The target was the hydrogenase maturation protease of Prochlorothrix hollandica.

Target sequence: MGKTLGKTLIIGYGNTLRQDDGVGYGMAETVAEWGLPGVTCRSVHQLTPDLALLLVEVEQVIFIDVFRWQGEPGDRPSYRVEPVAVGGTRNPVGHSCNPRSILALGRSLFGATCTATWLLIPGQDFGFGETLSPLTIAAQAEALAYLNAILIPDAPS

Starting minibinder sequence: GKPGKLTKEEKIEDLEWVIEQLEYIISVADSEEEEYKSDIKRYKKSGDYKNAKLAKKMLKKVRKRKARAKKSLKFLKKELKKLQ

This is the structural model for those sequences.
Amino acid sequence: MGKTLGKTLIIGYGNTLRQDDGVGYGMAETVAEWGLPGVTCRSVHQLTPDLALLLVEVEQVIFIDVFRWQGEPGDRPSYRVEPVAVGGTRNPVGHSCNPRSILALGRSLFGATCTATWLLIPGQDFGFGETLSPLTIAAQAEALAYLNAILIPDAPS
Amino acid sequence: GKPGKLTKEEKIEDLEWVIEQLEYIISVADSEEEEYKSDIKRYKKSGDYKNAKLAKKMLKKVRKRKARAKKSLKFLKKELKKLQ
Repeated sequence: MGKTLGKTLIIGYGNTLRQDDGVGYGMAETVAEWGLPGVTCRSVHQLTPDLALLLVEVEQVIFIDVFRWQGEPGDRPSYRVEPVAVGGTRNPVGHSCNPRSILALGRSLFGATCTATWLLIPGQDFGFGETLSPLTIAAQAEALAYLNAILIPDAPS
Repeated sequence: GKPGKLTKEEKIEDLEWVIEQLEYIISVADSEEEEYKSDIKRYKKSGDYKNAKLAKKMLKKVRKRKARAKKSLKFLKKELKKLQ
């Protein structure tokens, strides 16, 4: 059974001069290199509210970001996949912009109907520099495999 | 208005907020652009070519962000006029 995949938008964000904080940005660049039909990628240093305009043409958006790993004894950190809740604040106070507010603006102001997902990569080092920590490199590899698996059309059964 | 459905006045308010954020983003980008230009000149003068190269990369990214924001701003100002 072959299904036509809907349009997917990948938004990877973070500061590439702050080590692991750049992982989302870099992953979006990597996925763009895969050249998948129906997949559009944006790499940005920070989320801005006009990204909500991009949501009107897609069936799903995946936001790729880092989270600060705080560790449990014995745990090996990996990526997390979380839904972005509908009904977030459209106009957050201050200059912060997050996936919930972008989804809310896209839905209410521009008629977007897409689903939204956070893909969160554990980060350890956030100093000045472009180099990812070994922990983040390993989690990134697992997350890229996940993205590859969900973005490539299912084989005929 | 009803949940998930904006009144005309609420749509205008939201568009004005987005426009204001984009104007702020452009203003910050103008300042960042000048700082990176100064950094590049300083790093080259001191022979720090590694950091001069990094600053050039950042300048390119700031310029791309500013250009995108300006394009979005122009479009959204037109959309706002349609509602007024």

All structures and changes in binding described here were predicted by computation rather than measured in the laboratory.

## Round 1

Three binder substitutions were made together: Asp14 to Ser, Ile25 to Ser and Asn51 to Tyr. In the first helix, Asp14 formed a salt bridge with target Arg90, hydrogen-bonded to Asn91 and lay against Leu105 and Leu109, while binder Ile25 touched target Thr48. Asn51, in the binder's second helix, had no stable contact.

When these substitutions were introduced, the predicted complex was far weaker, and the starting design remained the template. The variant could not be placed reliably on the target. Two small serines may have left the first helix too little contact surface, although no substitution was isolated.

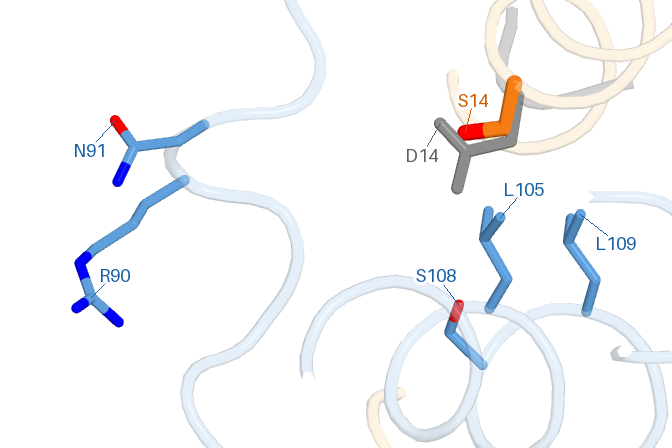
Binder Asp14 to Ser, with the old side chain in gray, the new one in orange, and target residues including Arg90, Asn91 and Leu109 in blue. These views use one predicted model apiece and draw its polar contacts as dashes; the text follows the consensus of the predictions, so the two can differ.

## Round 2

Binder Ala55, a second-helix residue with no consistent target contact, was changed to Phe. With this substitution applied, predicted binding went up, and the variant became the template.

The new ring rested against target Phe128, and neighboring binder Leu54 gained contacts with target Leu17 and Phe128. A large aromatic side chain probably reached a hydrophobic patch on these target loops that alanine was too short to cover.

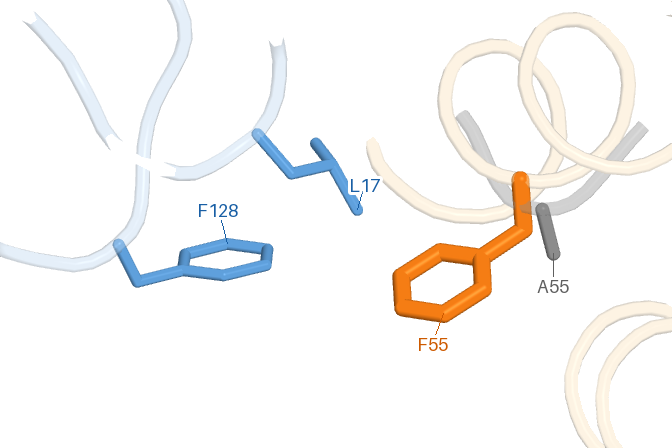
Binder Ala55 to Phe, with target Leu17 and Phe128.

## Round 3

The binder's first helix received Lys11 to Val, Leu15 to Val and Val18 to Tyr. Lys11 and Leu15 had both touched target Leu109, and Val18 had sat against target Pro49 and Leu105.

In the model, the combination appeared to leave the binder much worse at binding, and it was not kept. No dependable pose emerged. Tyrosine may have been too bulky for the space at position 18, or the shorter side chains may have lost their hold on target Leu109.

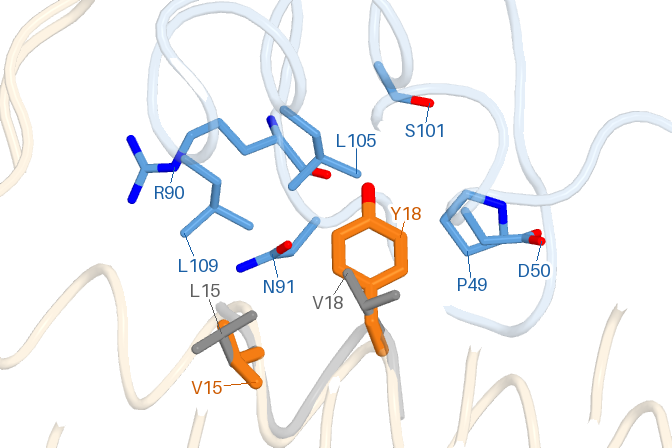
Binder Val18 to Tyr and Leu15 to Val, superimposed on the template's pose, with target Pro49, Leu105 and Leu109.

## Round 4

Binder Leu15 to His was paired with Arg68 to Met. The leucine had contacted target Leu109, whereas the arginine, in the second helix, had only grazed target Val44 and Asp50.

The pair was predicted to leave the binder holding the target far less tightly, and the template was retained. His15 still touched target Leu109 and Met68 brushed target Asp50, but binder Arg65 and Leu76 lost their contacts with target Gln46 and Leu53, respectively. A polar histidine may have been a poor partner for leucine, though its effect could not be separated from that of the methionine.

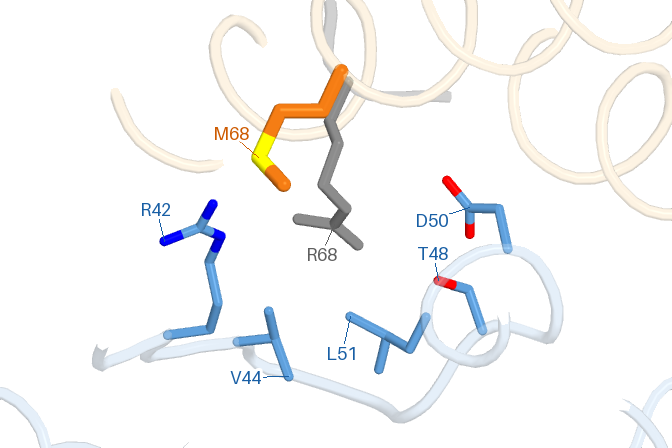
Binder Arg68 to Met, with target Arg42, Val44 and Asp50.

## Round 5

Leu22, which lay against target Asp50 from the binder's first helix, was changed to Asn. Following this substitution, the modelled complex showed severely impaired binding, and the variant was discarded.

Asn22 still met target Asp50, but contacts shifted along the helix. Binder Glu10 and Glu13 engaged target Arg90, binder Asp14 stopped packing against it, and target His95 lost its hydrogen bond to binder Gln21 and its contact with binder Tyr24. Leucine's nonpolar bulk probably helped seat the helix, even though its target neighbor was charged.

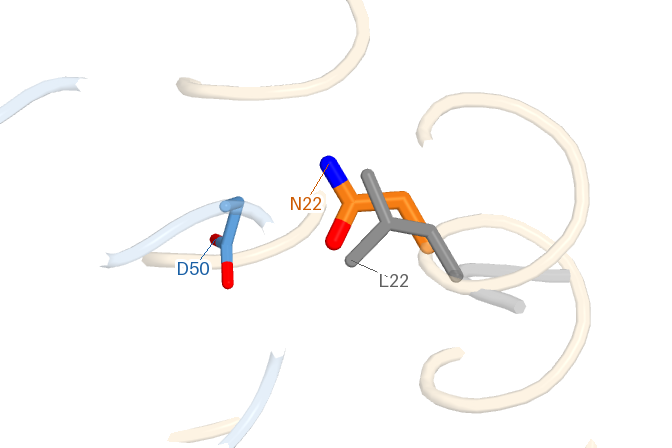
Binder Leu22 to Asn, with target Asp50.

## Round 6

The binder substitutions were Leu6 to Glu, Gln21 to Arg and Leu76 to Asp. Leu6, in the N-terminal loop, had touched target Ser108. Gln21 had contacted target Pro49 and hydrogen-bonded to target His95, and Leu76, late in the second helix, had packed against target Leu53 and Phe110.

When all three were introduced, the computed complex was much weaker, so the template stood. The variant's position was too uncertain to assign contacts. Placing a carboxylate beside two hydrophobic target residues was one plausible cost, and disturbing the glutamine's hydrogen bond was another.

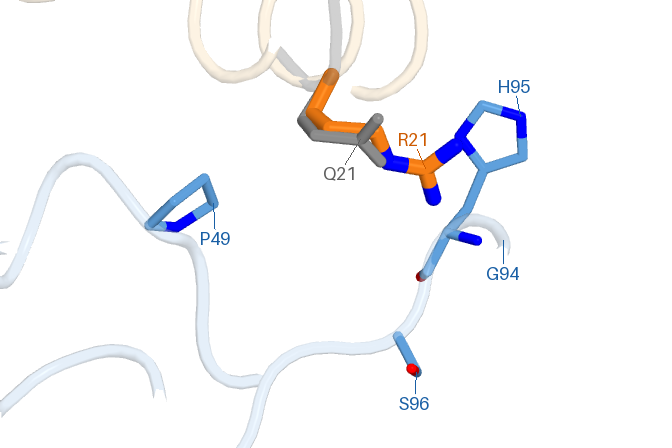
Binder Gln21 to Arg, overlaid on the template's pose, with target Pro49, Gly94, His95 and Ser96.

## Round 7

Binder Asp14 to Leu was tested alone. The aspartate had made a salt bridge to target Arg90, a hydrogen bond to Asn91 and a contact with Leu109. With leucine in its place, predicted binding stayed about flat, and Asp14 was kept.

Leu14 lay against target Thr89, Leu105 and Leu109. Binder Trp17 lost target Pro49 and Pro92, and binder Gln21 lost its hydrogen bond to target His95. New hydrophobic packing may have offset the lost interactions, suggesting that the salt bridge was replaceable.

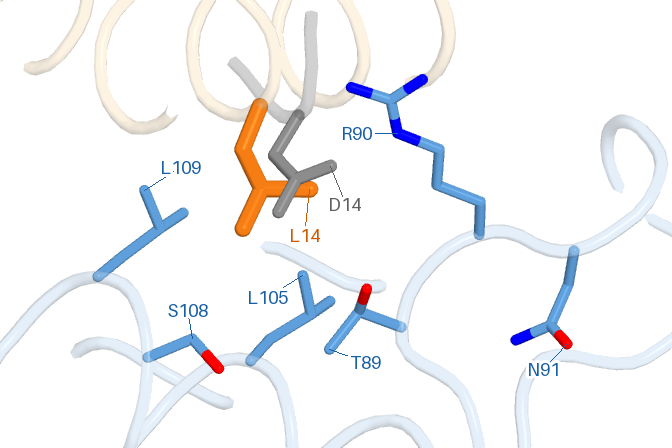
Binder Asp14 to Leu, with target Thr89, Arg90, Leu105 and Leu109.

## Round 8

Binder Asp14 to Gln was combined with Asn51 to Lys. Asp14 had engaged target Arg90, Asn91 and Leu109, while Asn51 had only skimmed target Phe128. In the model, the pair appeared to leave the binder neither better nor worse at binding, and it was not adopted.

Gln14 hydrogen-bonded to target Ser108 and the backbone of Arg90, and Lys51 found no steady partner. Binder Trp17, Gln21 and Arg65 lost contact with target Asn91, Pro49 and Gln46, respectively. The glutamine's hydrogen bonds may have stood in for the salt bridge.

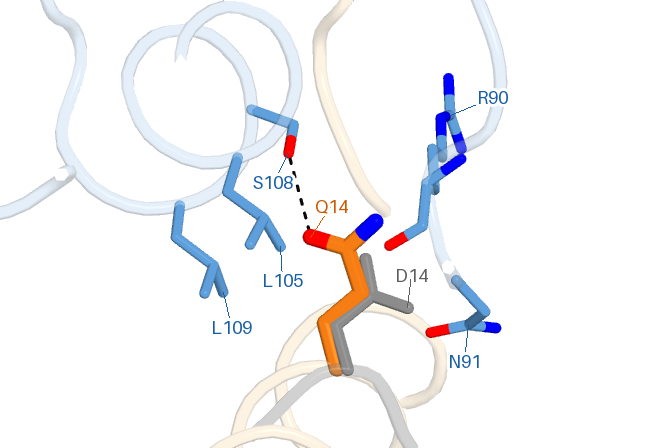
Binder Asp14 to Gln, with target Arg90, Asn91 and Ser108.

## Round 9

Adjacent residues in the binder's second helix were changed, Lys64 to Arg and Arg65 to Asp. Lys64 had lacked a stable contact, and Arg65 had leaned on target Gln46. The pair was predicted to leave the binder holding the target more tightly, and both substitutions entered the template.

Arg64 hydrogen-bonded to target Tyr25 and the backbone of Ser43, while Asp65 hydrogen-bonded to the backbone of target His45. Arginine offers several hydrogen-bond donors and aspartate can accept from a backbone amide, so either or both may have anchored the helix to this stretch of the target.

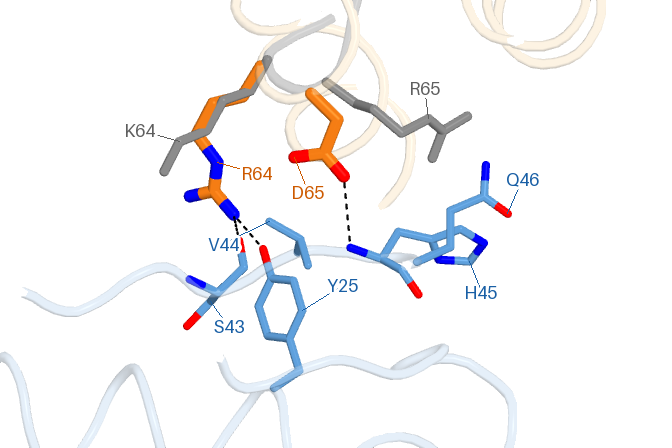
Binder Lys64 to Arg and Arg65 to Asp, with target Tyr25, Ser43, His45 and Gln46.

## Round 10

Binder Asp65 to Glu was made together with Leu76 to Lys. Asp65 had bonded to the backbone of target His45, and Leu76 had covered target Leu53 and Phe110. Following these substitutions, the complex showed greatly impaired binding in the prediction, and neither was carried forward.

The binder adopted a different pose. Glu65 now touched target Leu53 and lay near the like charge of target Glu57, while Lys76 scarcely reached target Leu109. The longer acid may have spoiled the backbone hydrogen bond, or lysine may have removed a hydrophobic anchor.

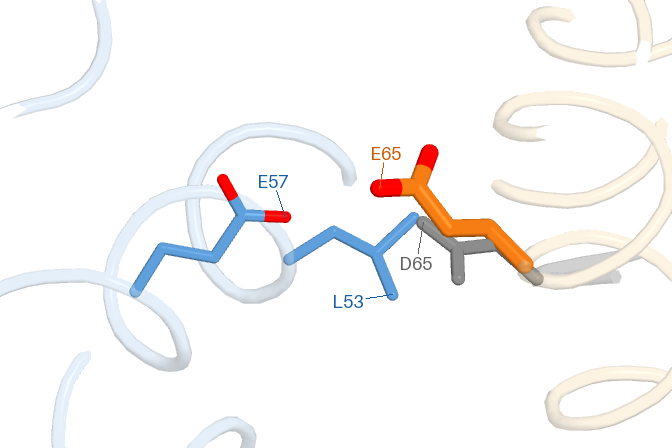
Binder Asp65 to Glu, with the template laid onto the variant's pose, beside target Leu53 and Glu57.

## Round 11

The binder's second helix received Leu54 to Gln, Lys57 to Arg and Ala69 to Asn. Leu54 had contacted target Leu17, Phe128 and Glu130, Lys57 had formed a salt bridge with target Glu130, and Ala69 had just reached target Asp50. When the three were introduced, the predicted complex was tighter, and this variant became the template.

Gln54 gave up the hydrophobic contacts but hydrogen-bonded to the backbone of target Glu130, and Arg57 preserved the salt bridge. Asn69 hydrogen-bonded to target Asp50, and binder Met58 gained a contact with target Thr16. The added hydrogen bonds were a likely source of the gain, although no single substitution could be credited.

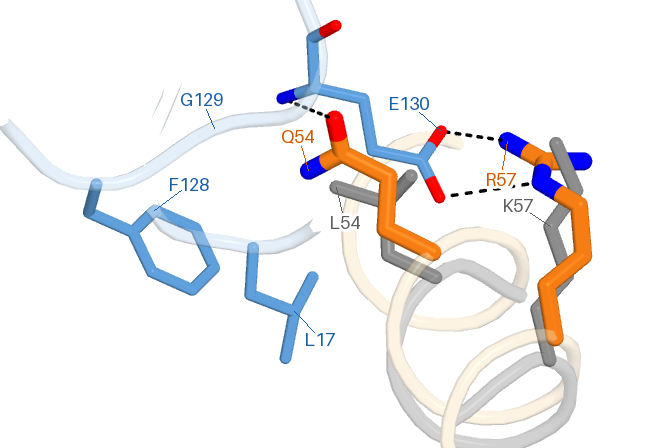
Binder Leu54 to Gln and Lys57 to Arg, with target Leu17, Phe128, Gly129 and Glu130.

## Round 12

Binder Leu6 to Val was paired with Lys11 to Phe. Leu6 had rested on target Arg90, Ser108 and Leu109, and Lys11 on target Leu109. With both applied, computed binding stayed roughly level, and the template was unchanged.

Val6 kept only a glancing contact with target Arg90. Phe11 touched target Leu109, but binder Leu15 no longer did. The ring may have compensated for the lost packing, or these contacts may have contributed little.

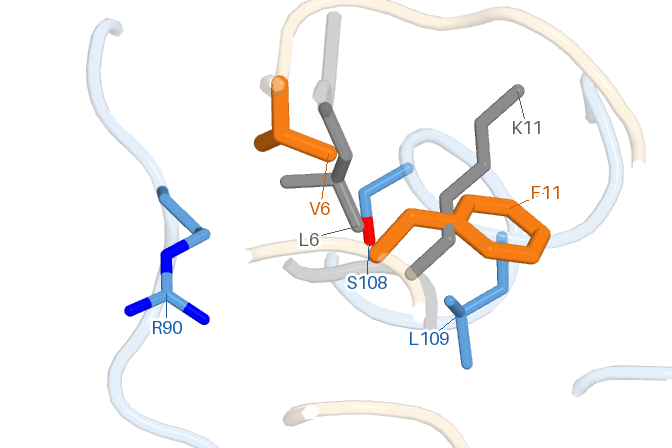
Binder Leu6 to Val and Lys11 to Phe, with target Arg90, Ser108 and Leu109.

## Round 13

Binder Lys11, in contact with target Leu109, was changed to Tyr. In the model, this appeared to leave the binder about as good at binding as before, and lysine was retained.

Tyr11 lay against target Leu109, binder Leu15 again lost that contact, and binder Asn51 gained one with target Phe128. An aromatic ring at position 11 seemed to take over packing from Leu15 without adding to it.

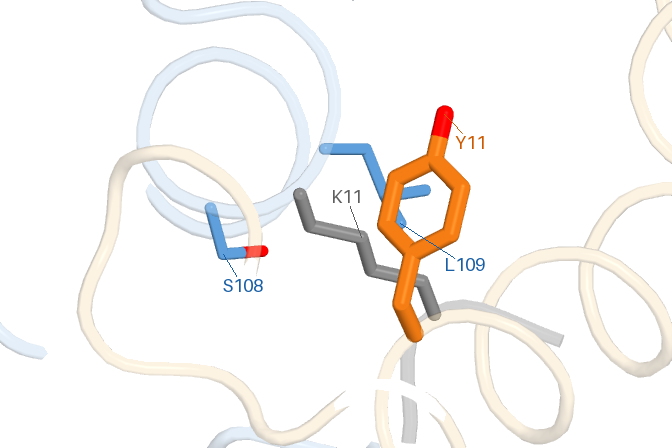
Binder Lys11 to Tyr, with target Ser108 and Leu109.

## Round 14

The binder substitutions were Lys11 to Gly, Asp14 to Glu and Leu76 to Glu. On the target, the lysine had touched Leu109, the aspartate Arg90, Asn91 and Leu109, and the leucine Leu53 and Phe110. Together they were predicted to leave the binder attached far less tightly, and they were rejected.

No reliable binding arrangement was found. Glycine may have destabilized the first helix. Also, all three variants with a charge at position 76 had fared much worse, which pointed to a need for a hydrophobic residue there, although each carried other substitutions.

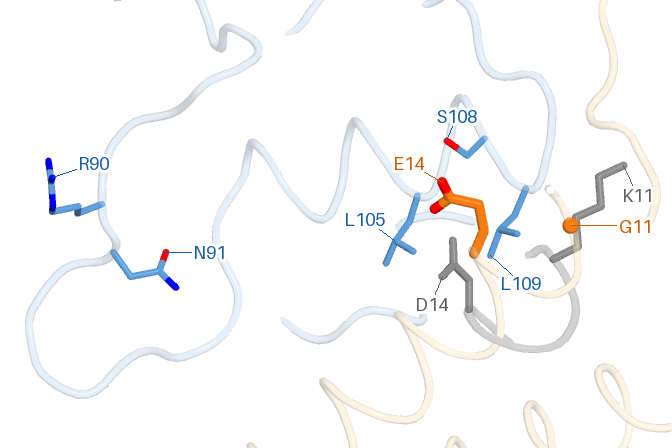
Binder Asp14 to Glu and Lys11 to Gly, with target Arg90, Asn91 and Leu109.

## Round 15

Tyr24, which packed against target His95 from the binder's first helix, was changed to Arg. Following this substitution, the modelled complex showed essentially unchanged binding, and the template kept tyrosine.

Arg24 made only marginal contact with target His95. The aromatic packing at this position therefore seemed to contribute little.

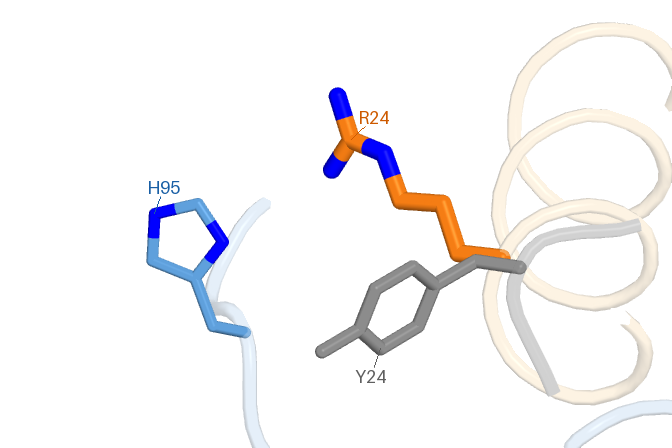
Binder Tyr24 to Arg, with target His95.

## Round 16

Binder Lys11 to Val was tested alone, replacing a side chain that lay against target Leu109. When it was introduced, the predicted complex was about as tight as before, and the substitution was not kept.

Val11 maintained the contact, and binder Asn51 gained one with target Phe128. This tolerance suggested that the loss in round 3 arose mainly at binder position 15 or 18, although the template had since changed.

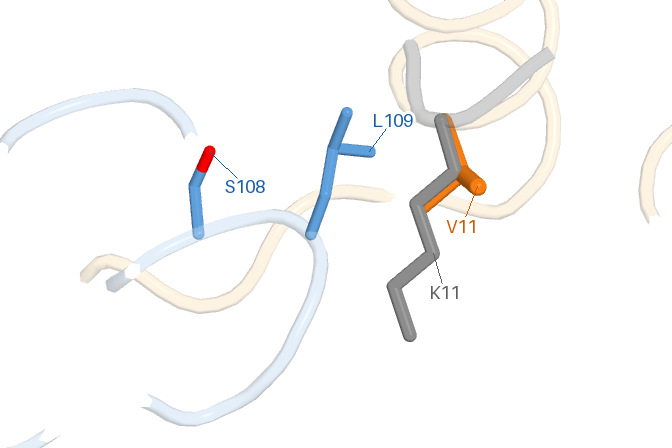
Binder Lys11 to Val, with target Ser108 and Leu109.

## Round 17

Binder Leu15 to Met was combined with Lys61 to Arg. Leu15 had contacted target Leu109 and Phe110, while Lys61, in the second helix, had hydrogen-bonded to target Thr16 and touched Tyr25. With both applied, predicted binding stayed about flat, and the template was retained.

Met15 met the same two partners only lightly. Arg61 kept the lysine's interactions and added packing against target Thr16 and a salt bridge with Glu130. Looser packing at one site may have cancelled a gain at the other, or both effects may have been small.

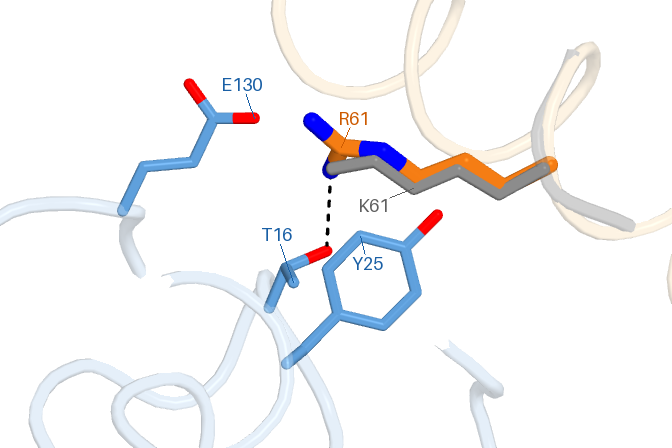
Binder Lys61 to Arg, with target Thr16, Tyr25 and Glu130.

## Final design and interface preferences

The best design was the template established in round 11, which was predicted to bind far better than the start, with a confidently modelled interface. It carried Leu54 to Gln, Ala55 to Phe, Lys57 to Arg, Lys64 to Arg, Arg65 to Asp and Ala69 to Asn.

Final sequence: GKPGKLTKEEKIEDLEWVIEQLEYIISVADSEEEEYKSDIKRYKKSGDYKNAKQFKRMLKKVRRDKARNKKSLKFLKKELKKLQ

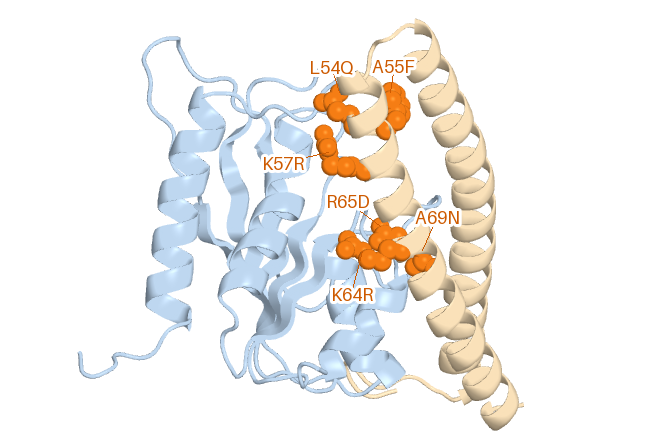
The whole final complex, with the target in pale blue, the binder in pale orange, and side chains that differ from the start as orange spheres.

Every predicted gain came from the binder's second helix. The predictions favored an aromatic ring at position 55 against target Leu17 and Phe128, the only gain traced to a single substitution. They also favored two groups of polar side chains: Arg64 and Asp65, bonding to target Tyr25 and the backbone of Ser43 and His45, and Gln54, Arg57 and Asn69, engaging target Glu130 and Asp50.

Elsewhere, the predictions favored keeping nonpolar binder residues, most directly Leu22. Combined substitutions suggested the same for Leu76 against target Leu53 and Phe110 and, less firmly, for binder Leu15, Val18 and Ile25. Binder position 11 tolerated Val, Phe or Tyr, position 14 Leu or Gln, and position 24 Arg, all without benefit. The predictions argued against Asn at position 22 and, with less certainty, against either charge at 76, His or Val at 15, a bulky ring at 18 and Ser at 25.